Mutations in a nanobody modelled against an ArsR-type domain

The target was the HTH arsR-type domain-containing protein from Candidatus Solincola.

Target sequence: MIGNPCGVNEGTDTECPGDRLLHLPDIDEQALAAAADTHKALSDETRLKILAYLQGGELCVCEIVEALGKPQSTVSHHLFLLQNAGLIRSRKQGRWIMYSINDEVFDQRSVFLGGAVS

Starting nanobody, numbered sequentially along its chain: EVKLVESGGGLVQPGGSLRLSCAASGSPDGLAIMGWYRQTPGKQRDLVADINTQGNADYGDSVKGRFTISRDNTKNTVYLQMNSLKPEDTAVYYCYGLDWSSNEYWGQGTQVTVSS

Co-folded model of the target and the binder:
């Protein structure tokens, strides 16, 4: 036996045990990217206020501007970001756009990973 | 400044097809709604179709089933596929847009003529 039997066993150090790679969940990379975009859209205090106001029903941009006390162009940009993330819907009523929460996303998405893990 | 530029109009025989395109520029966040209206002399502009960024579309009654609206959000461009054209479809077709603040924008119009 070459070397020290006690030293040889201790010399290999504690190996990382197990075969955990065989039990990892499958990742849907497209769903993961969508979840990341959702969390980016949620990470803004003004956008959270807009979502909170919309929980009470549809609002037009002028009502949202009035409630927030922010410039219309700023509110418009937030609405664009929220709709791109799928968090709100827009509906034309005459010449006005009405905004509402996308209940399907909030009912069906995990806040953590949004269904990206199966 | 927001600009809407139409293309694709022209003369076509009854039963024929045309595809209109309209590209938007000058809107940093694009347009929330894009679409098409048409106007014959002496009449008001009538809705042909509009579509939001999520693909939800609305059509005028006279064009349902014959016209299809679509948009490419990455190009800020809306398309109108017009099939089974009839003489009554003859009009100036205007590209239409609403930004996220409900400001309205109009193209200069393109003539579509359906005639044998």
């Amino acid at each position: 036996m070459i070397g020290n039997p006690c030293g040889v066993n201790e010399g290999t150090d504690t190996e990382c045990p197990g075969d955990r790679l065989l039990h990892l969940p499958d990742i849907d990379e497209q769903a993961l990217a969508a979840a990341a975009d959702t969390h980016k859209a949620l990470s803004d205090e003004t956008r959270l206020k807009i979502l909170a106001y919309l929980q009470g029903g549809e609002l037009c941009v002028c009502e949202i501007v009035e409630a927030l006390g922010k410039p219309q162009s700023t509110v418009s940009h937030h609405l664009f970001l929220l709709q791109n993330a799928g968090l709100i819907r827009s509906r034309k009523q005459g010449r006005w756009i009405m905004y509402s929460i996308n209940d399907e996303v909030f009912d069906q998405r995990s806040v953590f990973l949004g269904g990206a893990v199966s | 400044e927001v600009k809407l530029v139409e293309s694709g109009g022209g003369l076509v025989q009854p039963g024929g097809s045309l595809r209109l395109s309209c590209a938007a520029s000058g809107s940093p966040d694009g347009l929330a709604i894009m679409g098409w209206y048409r106007q014959t002399p002496g009449k008001q502009r009538d809705l042909v179709a509009d579509i939001n960024t999520q693909g939800n579309a609305d059509y005028g009654d006279s064009v349902k089933g014959r016209f299809t609206i679509s948009r490419d959000n990455t190009k800020n461009t809306v398309y109108l596929q017009m099939n089974s054209l009839k003489p009554e479809d003859t009009a100036v077709y205007y590209c239409y847009g609403l930004d996220w603040s409900s400001n309205e924008y109009w193209g200069q119009g393109t003539q579509v003529t359906v005639s044998s």

All structures were computer models, and the effects on binding were predicted from their interfaces rather than measured.

The first candidate carried N56R in CDR2, and its predicted affinity was about the same as that of the starting nanobody, which remained the working design. N56 had made no lasting contact with the target. The longer arginine only grazed the target's N84, and the nanobody docked in a different pose.

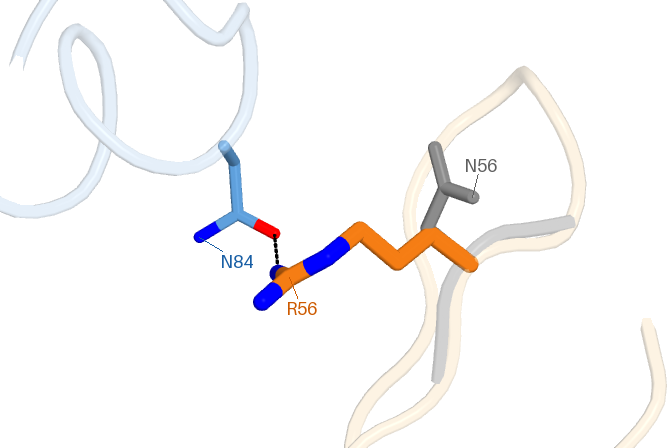
N56R near target N84, with the old binder laid onto the new pose; in close-ups the old side chain is gray, the new one orange and target residues blue. The close-ups each come from a single predicted structure, whose polar contacts are dashed; the discussion ignores those that don't recur across predictions.

T53I, also in CDR2, lowered predicted affinity and was discarded. The threonine had formed a hydrogen bond with Q83 on a target helix. Isoleucine is larger and has no hydroxyl, but the candidate could not be placed reliably on the target, so the cause was uncertain.

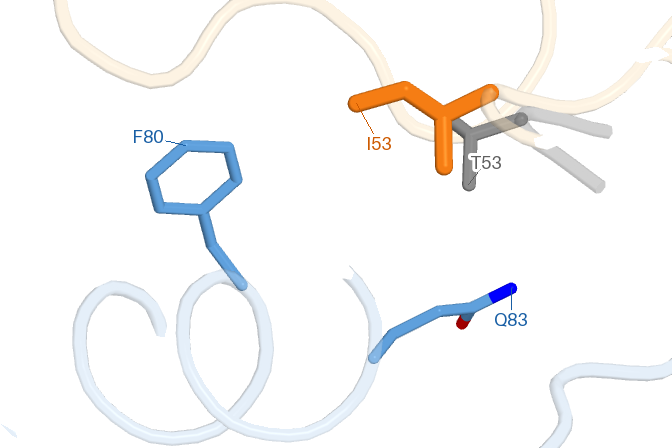
T53I beside target F80 and Q83.

Predicted affinity was also lower with T53V, which was not kept. Valine has nearly the shape of threonine but cannot form the hydrogen bond to target Q83, and again no dependable pose emerged. The two substitutions suggested that the hydroxyl mattered in the starting design.

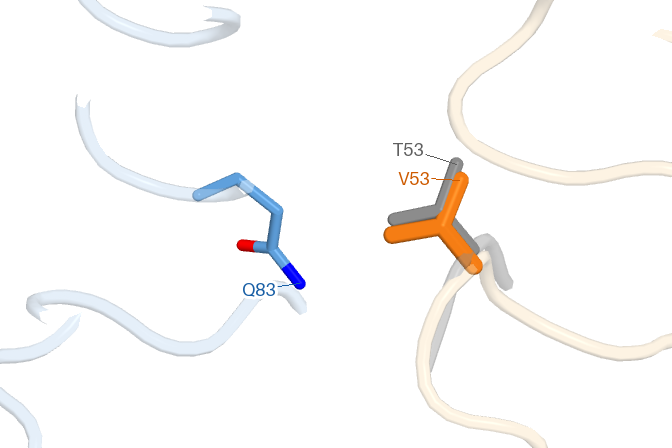
T53V beside target Q83.

The combination T53V+S101P+S102Y gave lower predicted affinity and was set aside. In CDR3, S101 had hydrogen-bonded to target Q72 and S76, while S102 lay against target W96 and bonded to the backbone of I97. Proline removes a hydroxyl and constrains the loop, and tyrosine adds bulk. The docking was uncertain, however, and T53V had been unfavorable alone, so neither CDR3 mutation could be judged separately.

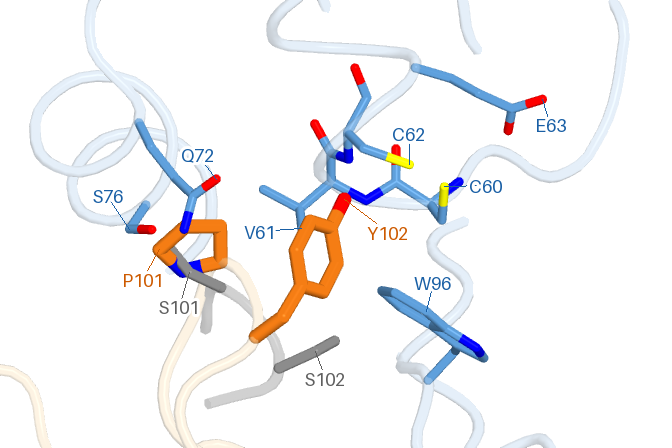
S101P and S102Y, laid onto the earlier design's pose, near target V61, Q72, S76 and W96.

P28E in CDR1 left predicted affinity essentially unchanged, and the working design stayed as it was. Neither the proline nor the glutamate engaged the target consistently, so the added charge apparently had no partner.

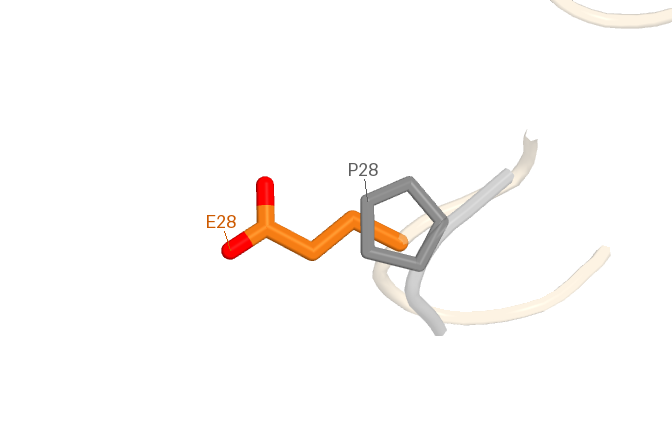
P28E, with the old binder laid onto the new pose and no target residue close enough to draw.

With N52D+T53V in CDR2, predicted affinity was higher, and this candidate became the working design. N52 had hydrogen-bonded to the backbone of S90 on a target strand, whereas D52 only brushed that residue. V53 rested against target Q83 in place of the threonine's hydrogen bond, and the nanobody's Q54 stopped packing against Q83. Because T53V alone had been unfavorable, N52D made the difference in the presence of valine, although the contacts did not explain how. Its negative charge may have suited a strand that carries the target's R89, R91 and K92.

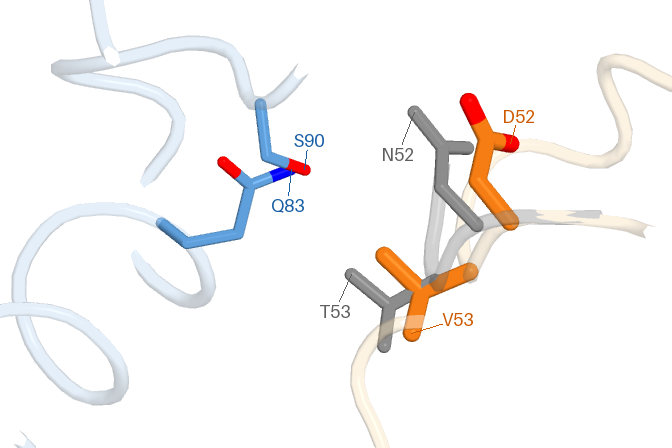
N52D and T53V beside target Q83 and S90.

L31P in CDR1 produced much lower predicted affinity and was dropped. L31 had no persistent target contact, and the mutant gave no trustworthy pose. Proline restricts the backbone and may have distorted the loop that presents the nanobody's D29 to target H77 and F80.

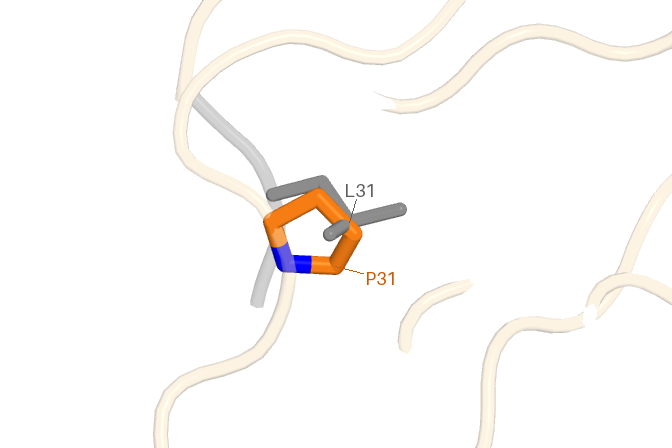
L31P, with no target residue close enough to draw.

Predicted affinity fell sharply with S101E, so the serine was retained. In the working design, this CDR3 residue sat against target Q72 and hydrogen-bonded to S76. The glutamate variant could not be docked with confidence. A longer, charged side chain may have been hard to accommodate so close to the target helix.

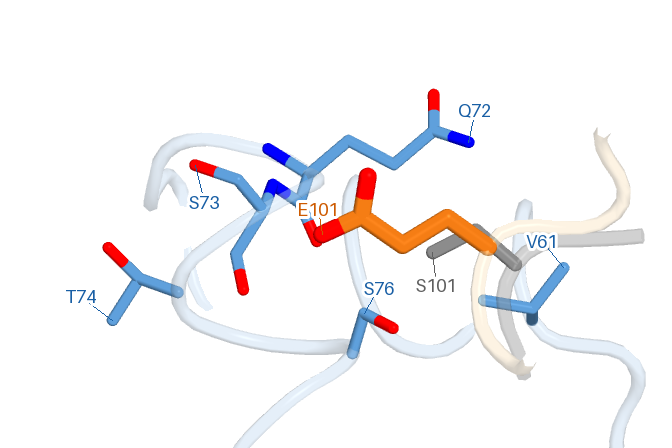
S101E, laid onto the earlier design's pose, near target V61, Q72 and S76.

The candidate I33W+N56R+L98I had higher predicted affinity and replaced the working design. In CDR1, I33 had made only marginal contact with target K92, whereas W33 hydrogen-bonded to target S90 and lay against K92 and I97. Tryptophan offers both a broad nonpolar face and a hydrogen-bond donor, a plausible match for these strands. In CDR3, I98 kept the leucine's contacts with target K92 and I97 but lost the one with R95. R56 came close to the like-charged target R89, and the nanobody's Q54 gained a hydrogen bond to the backbone of target N84. W33 was the most evident structural gain, but the improvement could be assigned only to the mutations together.

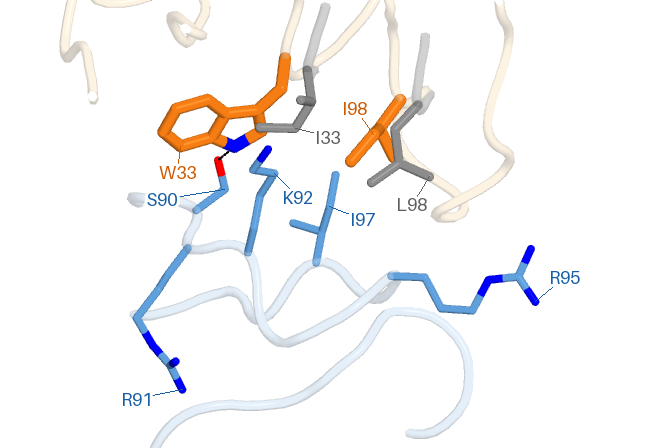
I33W and L98I near target S90, K92, R95 and I97.

D29S in CDR1 led to a large drop in predicted affinity and was rejected. The aspartate had hydrogen-bonded to target H77 and nestled against H77 and F80, while the shorter, neutral serine kept only the F80 contact. Elsewhere, the nanobody's W33 settled against target S90, and its W100 exchanged packing against target Q83 for a hydrogen bond. These shifts evidently did not compensate, which pointed to the pairing of aspartate with histidine as important.

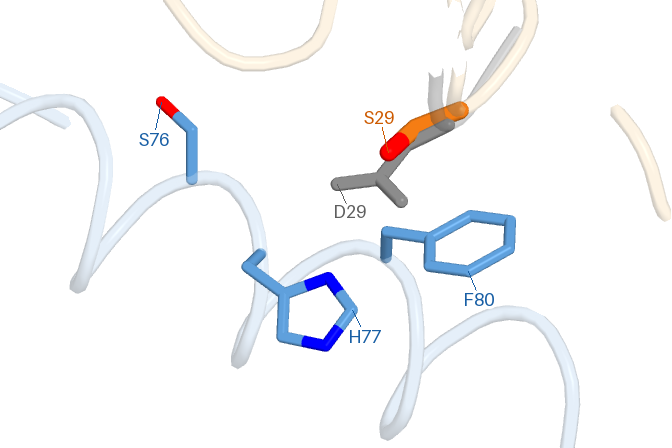
D29S near target S76, H77 and F80.

Predicted affinity was far lower for D50S in CDR2, and the working design was unchanged. D50 had formed a salt bridge with target K92, the lysine also contacted by the nanobody's W33 and I98. Serine cannot balance that positive charge, and the model no longer found a convincing binding position. The salt bridge therefore appeared to anchor this part of the interface.

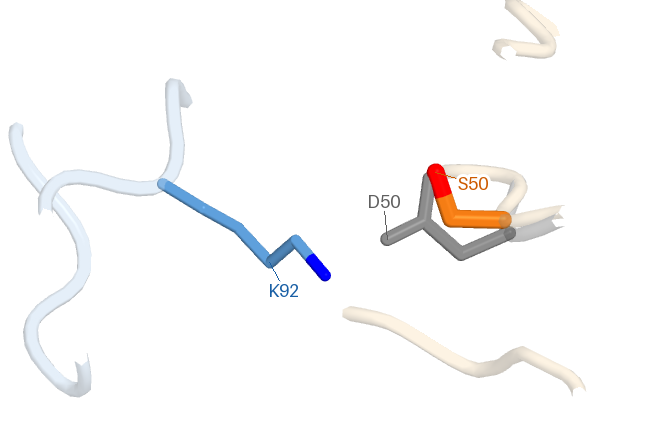
D50S, laid onto the earlier design's pose, near target K92.

D29Y lowered predicted affinity and was not adopted. Like the aspartate, the tyrosine hydrogen-bonded to target H77 and lay against H77 and F80, so the contacts alone did not account for the loss. Serine and tyrosine both lack the negative charge, which may favor aspartate next to a histidine that can be protonated.

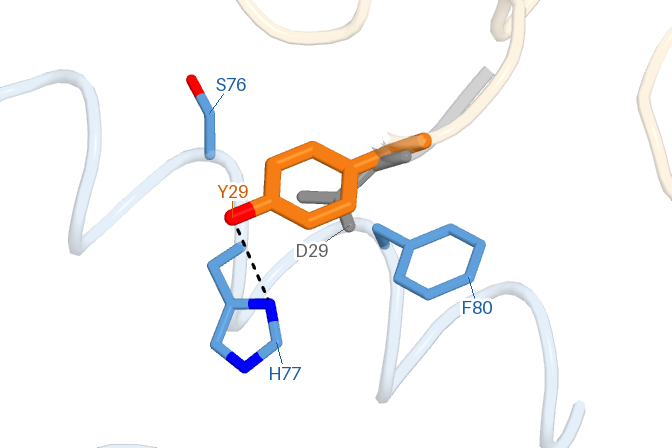
D29Y near target S76, H77 and F80.

For A32L+V53I, predicted affinity was much lower, and neither mutation was kept. In CDR1, A32 had only skimmed target I97, while L32 pressed against target S90, I97 and Y99. At the same time, the nanobody's W33 lost its hydrogen bond to S90 and its contact with I97. I53 met target F80, Q83 and N84 only loosely, where valine had fitted against Q83, and the nanobody's Q54 lost its bond to the N84 backbone. The added bulk seemed to displace useful interactions, though the two mutations were not separated.

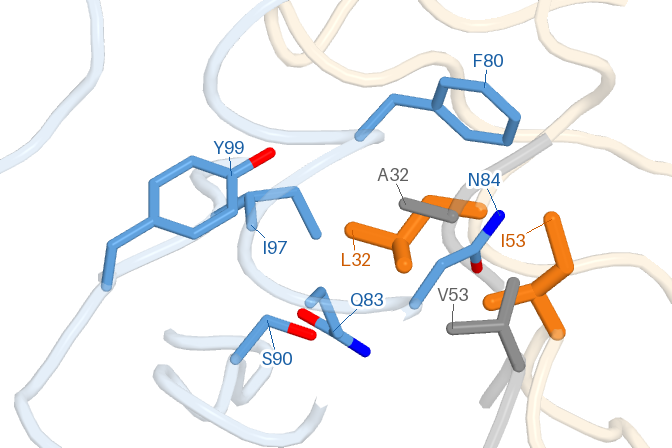
A32L and V53I near target F80, Q83, N84, S90, I97 and Y99.

V53T+I98W+S101H caused a steep decline in predicted affinity and was discarded. V53 had rested on target Q83, I98 on K92 and I97, and S101 had hydrogen-bonded to Q72 and S76. No reliable complex was obtained to show what replaced these contacts. Large rings at both CDR3 positions may have crowded the interface, but no single mutation could be blamed.

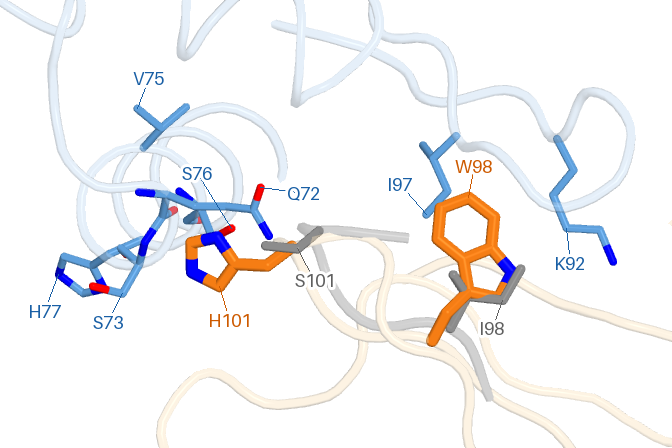
I98W and S101H, laid onto the earlier design's pose, near target Q72, S76, K92 and I97.

Q54N in CDR2 raised predicted affinity and was carried into the working design. The glutamine had hydrogen-bonded to the backbone of target Q83 and N84. Asparagine kept the bond to the Q83 backbone and traded the N84 bond for one to the Q83 side chain. With the same amide on a shorter, less flexible arm, it probably fitted this part of the helix more closely.

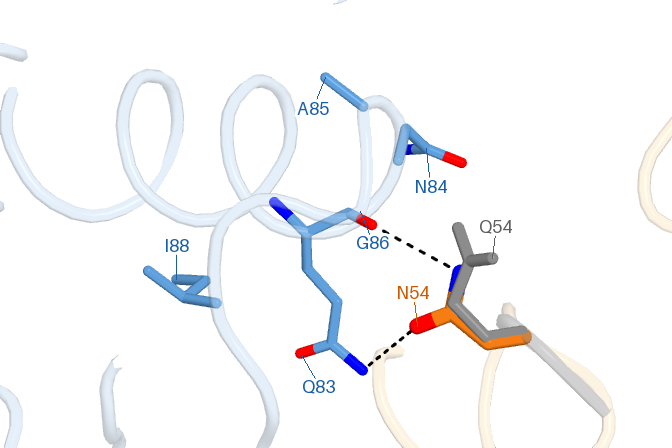
Q54N near target Q83, N84 and I88.

When D29Y was tested on this working design, predicted affinity was much lower, and the aspartate again stayed. The tyrosine once more preserved the hydrogen bond to target H77 and the contacts with H77 and F80. The result was consistent with a preference for negative charge here, although the contacts did not show why the penalty was larger this time.

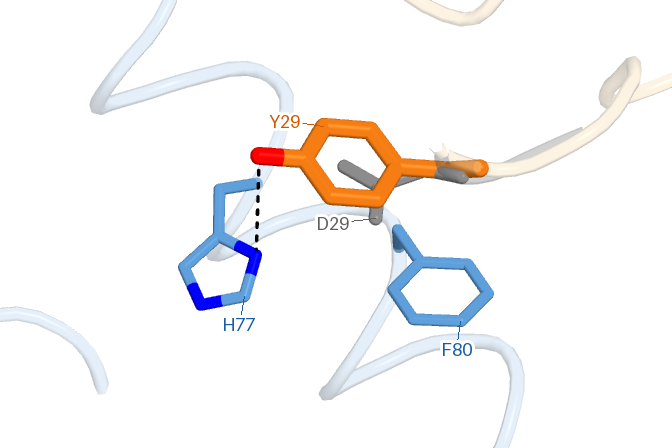
D29Y beside target H77 and F80.

N54T+Y96S+E104S markedly reduced predicted affinity and was not retained. T54 lost the asparagine's hydrogen bonds to target Q83 and remained only at the edge of contact. In CDR3, Y96 had lightly touched target K92 and E104 had lain against target R95, while neither serine reached the target consistently. Each shorter side chain gave up an interaction, and their shares of the loss were unknown.

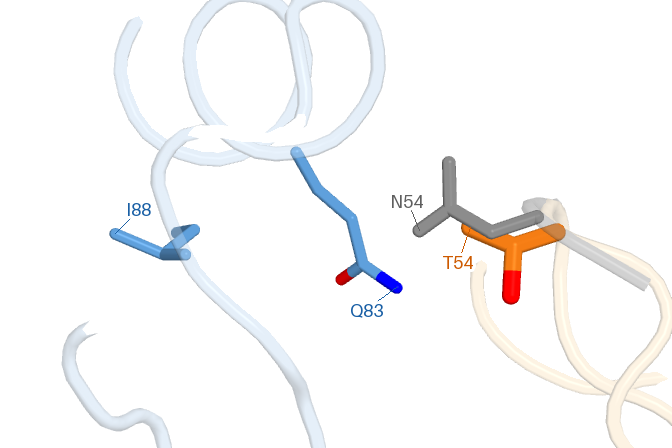
N54T near target Q83 and I88.

Predicted affinity was lower with P28E+D29N+V53T, which left the working design in place. E28 still found no partner on the target, and N29 reproduced the aspartate's contacts with target H77 and F80 without its charge. T53 restored a hydrogen bond to target Q83, but the nanobody's N54 lost its own bond to that side chain. Either the missing charge or competition for Q83 could have contributed.

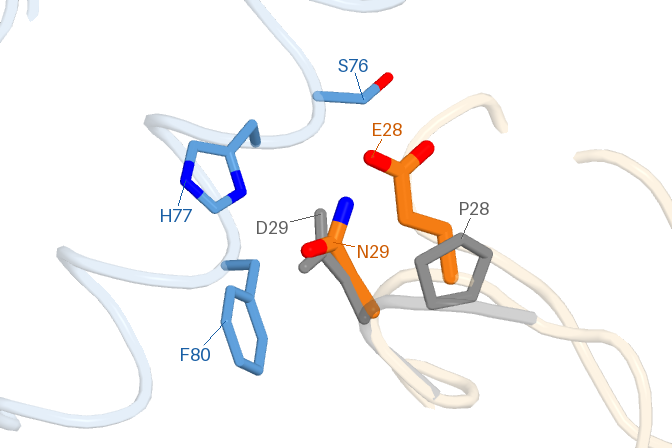
P28E and D29N, with target S76, H77 and F80.

The CDR2 combination D50R+D52R+V53I gave far lower predicted affinity and was rejected. D50 had supplied the salt bridge to target K92, D52 had lightly contacted target Q83 and S90, and V53 had sat against Q83. The candidate's placement was unresolved. Replacing both aspartates with arginines probably caused repulsion from the target's basic strand, though the isoleucine may also have played a part.

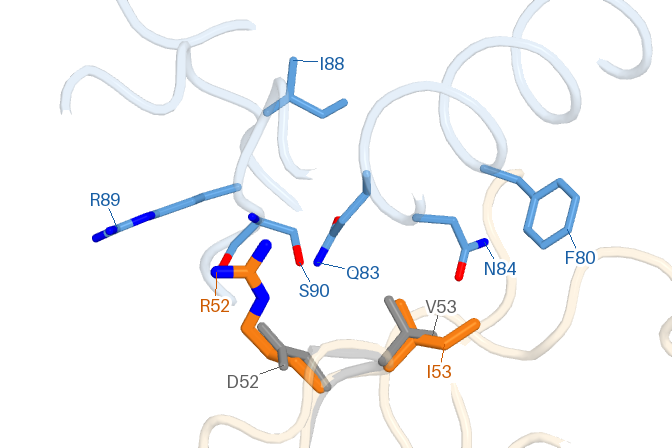
D52R and V53I, laid onto the earlier design's pose, near target F80, Q83, R89 and S90.

The best design overall carried I33W+N52D+T53V+Q54N+N56R+L98I. Its predicted affinity was much higher than that of the starting nanobody, and its interface was modelled with moderate confidence.

Final sequence: EVKLVESGGGLVQPGGSLRLSCAASGSPDGLAWMGWYRQTPGKQRDLVADIDVNGRADYGDSVKGRFTISRDNTKNTVYLQMNSLKPEDTAVYYCYGIDWSSNEYWGQGTQVTVSS

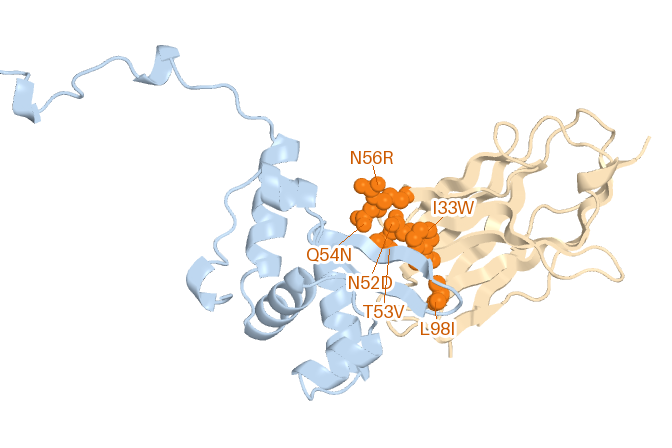
The final complex, with the target in pale blue, the binder in pale orange and side chains that differ from the start as orange spheres.

Along the target's strands, the predictions favored an acidic binder residue at position 50 to pair with target K92, together with W33 and I98 against K92 and I97, and W33 bonding to S90. Along the helical surface, they favored aspartate at 29 beside target H77 and F80, a compact valine at 53 against Q83 when accompanied by D52, and a short amide at 54 to bond with Q83. In CDR3, they favored keeping the small, polar S101 beside target Q72 and S76. The binder's W100 spanned target S76, L79, F80, Q83 and Y99 and appeared central, but it was never mutated. Binder S102 and E104 contacted the target's R95 to I97 segment and were changed only in combinations, while R56 was tolerated next to target R89 without a demonstrated benefit.

The predictions disfavored removing the negative charge at binder position 29 or 50, placing proline at 31 or glutamate at 101, and using isoleucine at 53. With less certainty, because the evidence came from combined mutations, they also argued against added bulk at 32, 98 and 101, arginines at 50 and 52, and shorter side chains at 54, 96 and 104.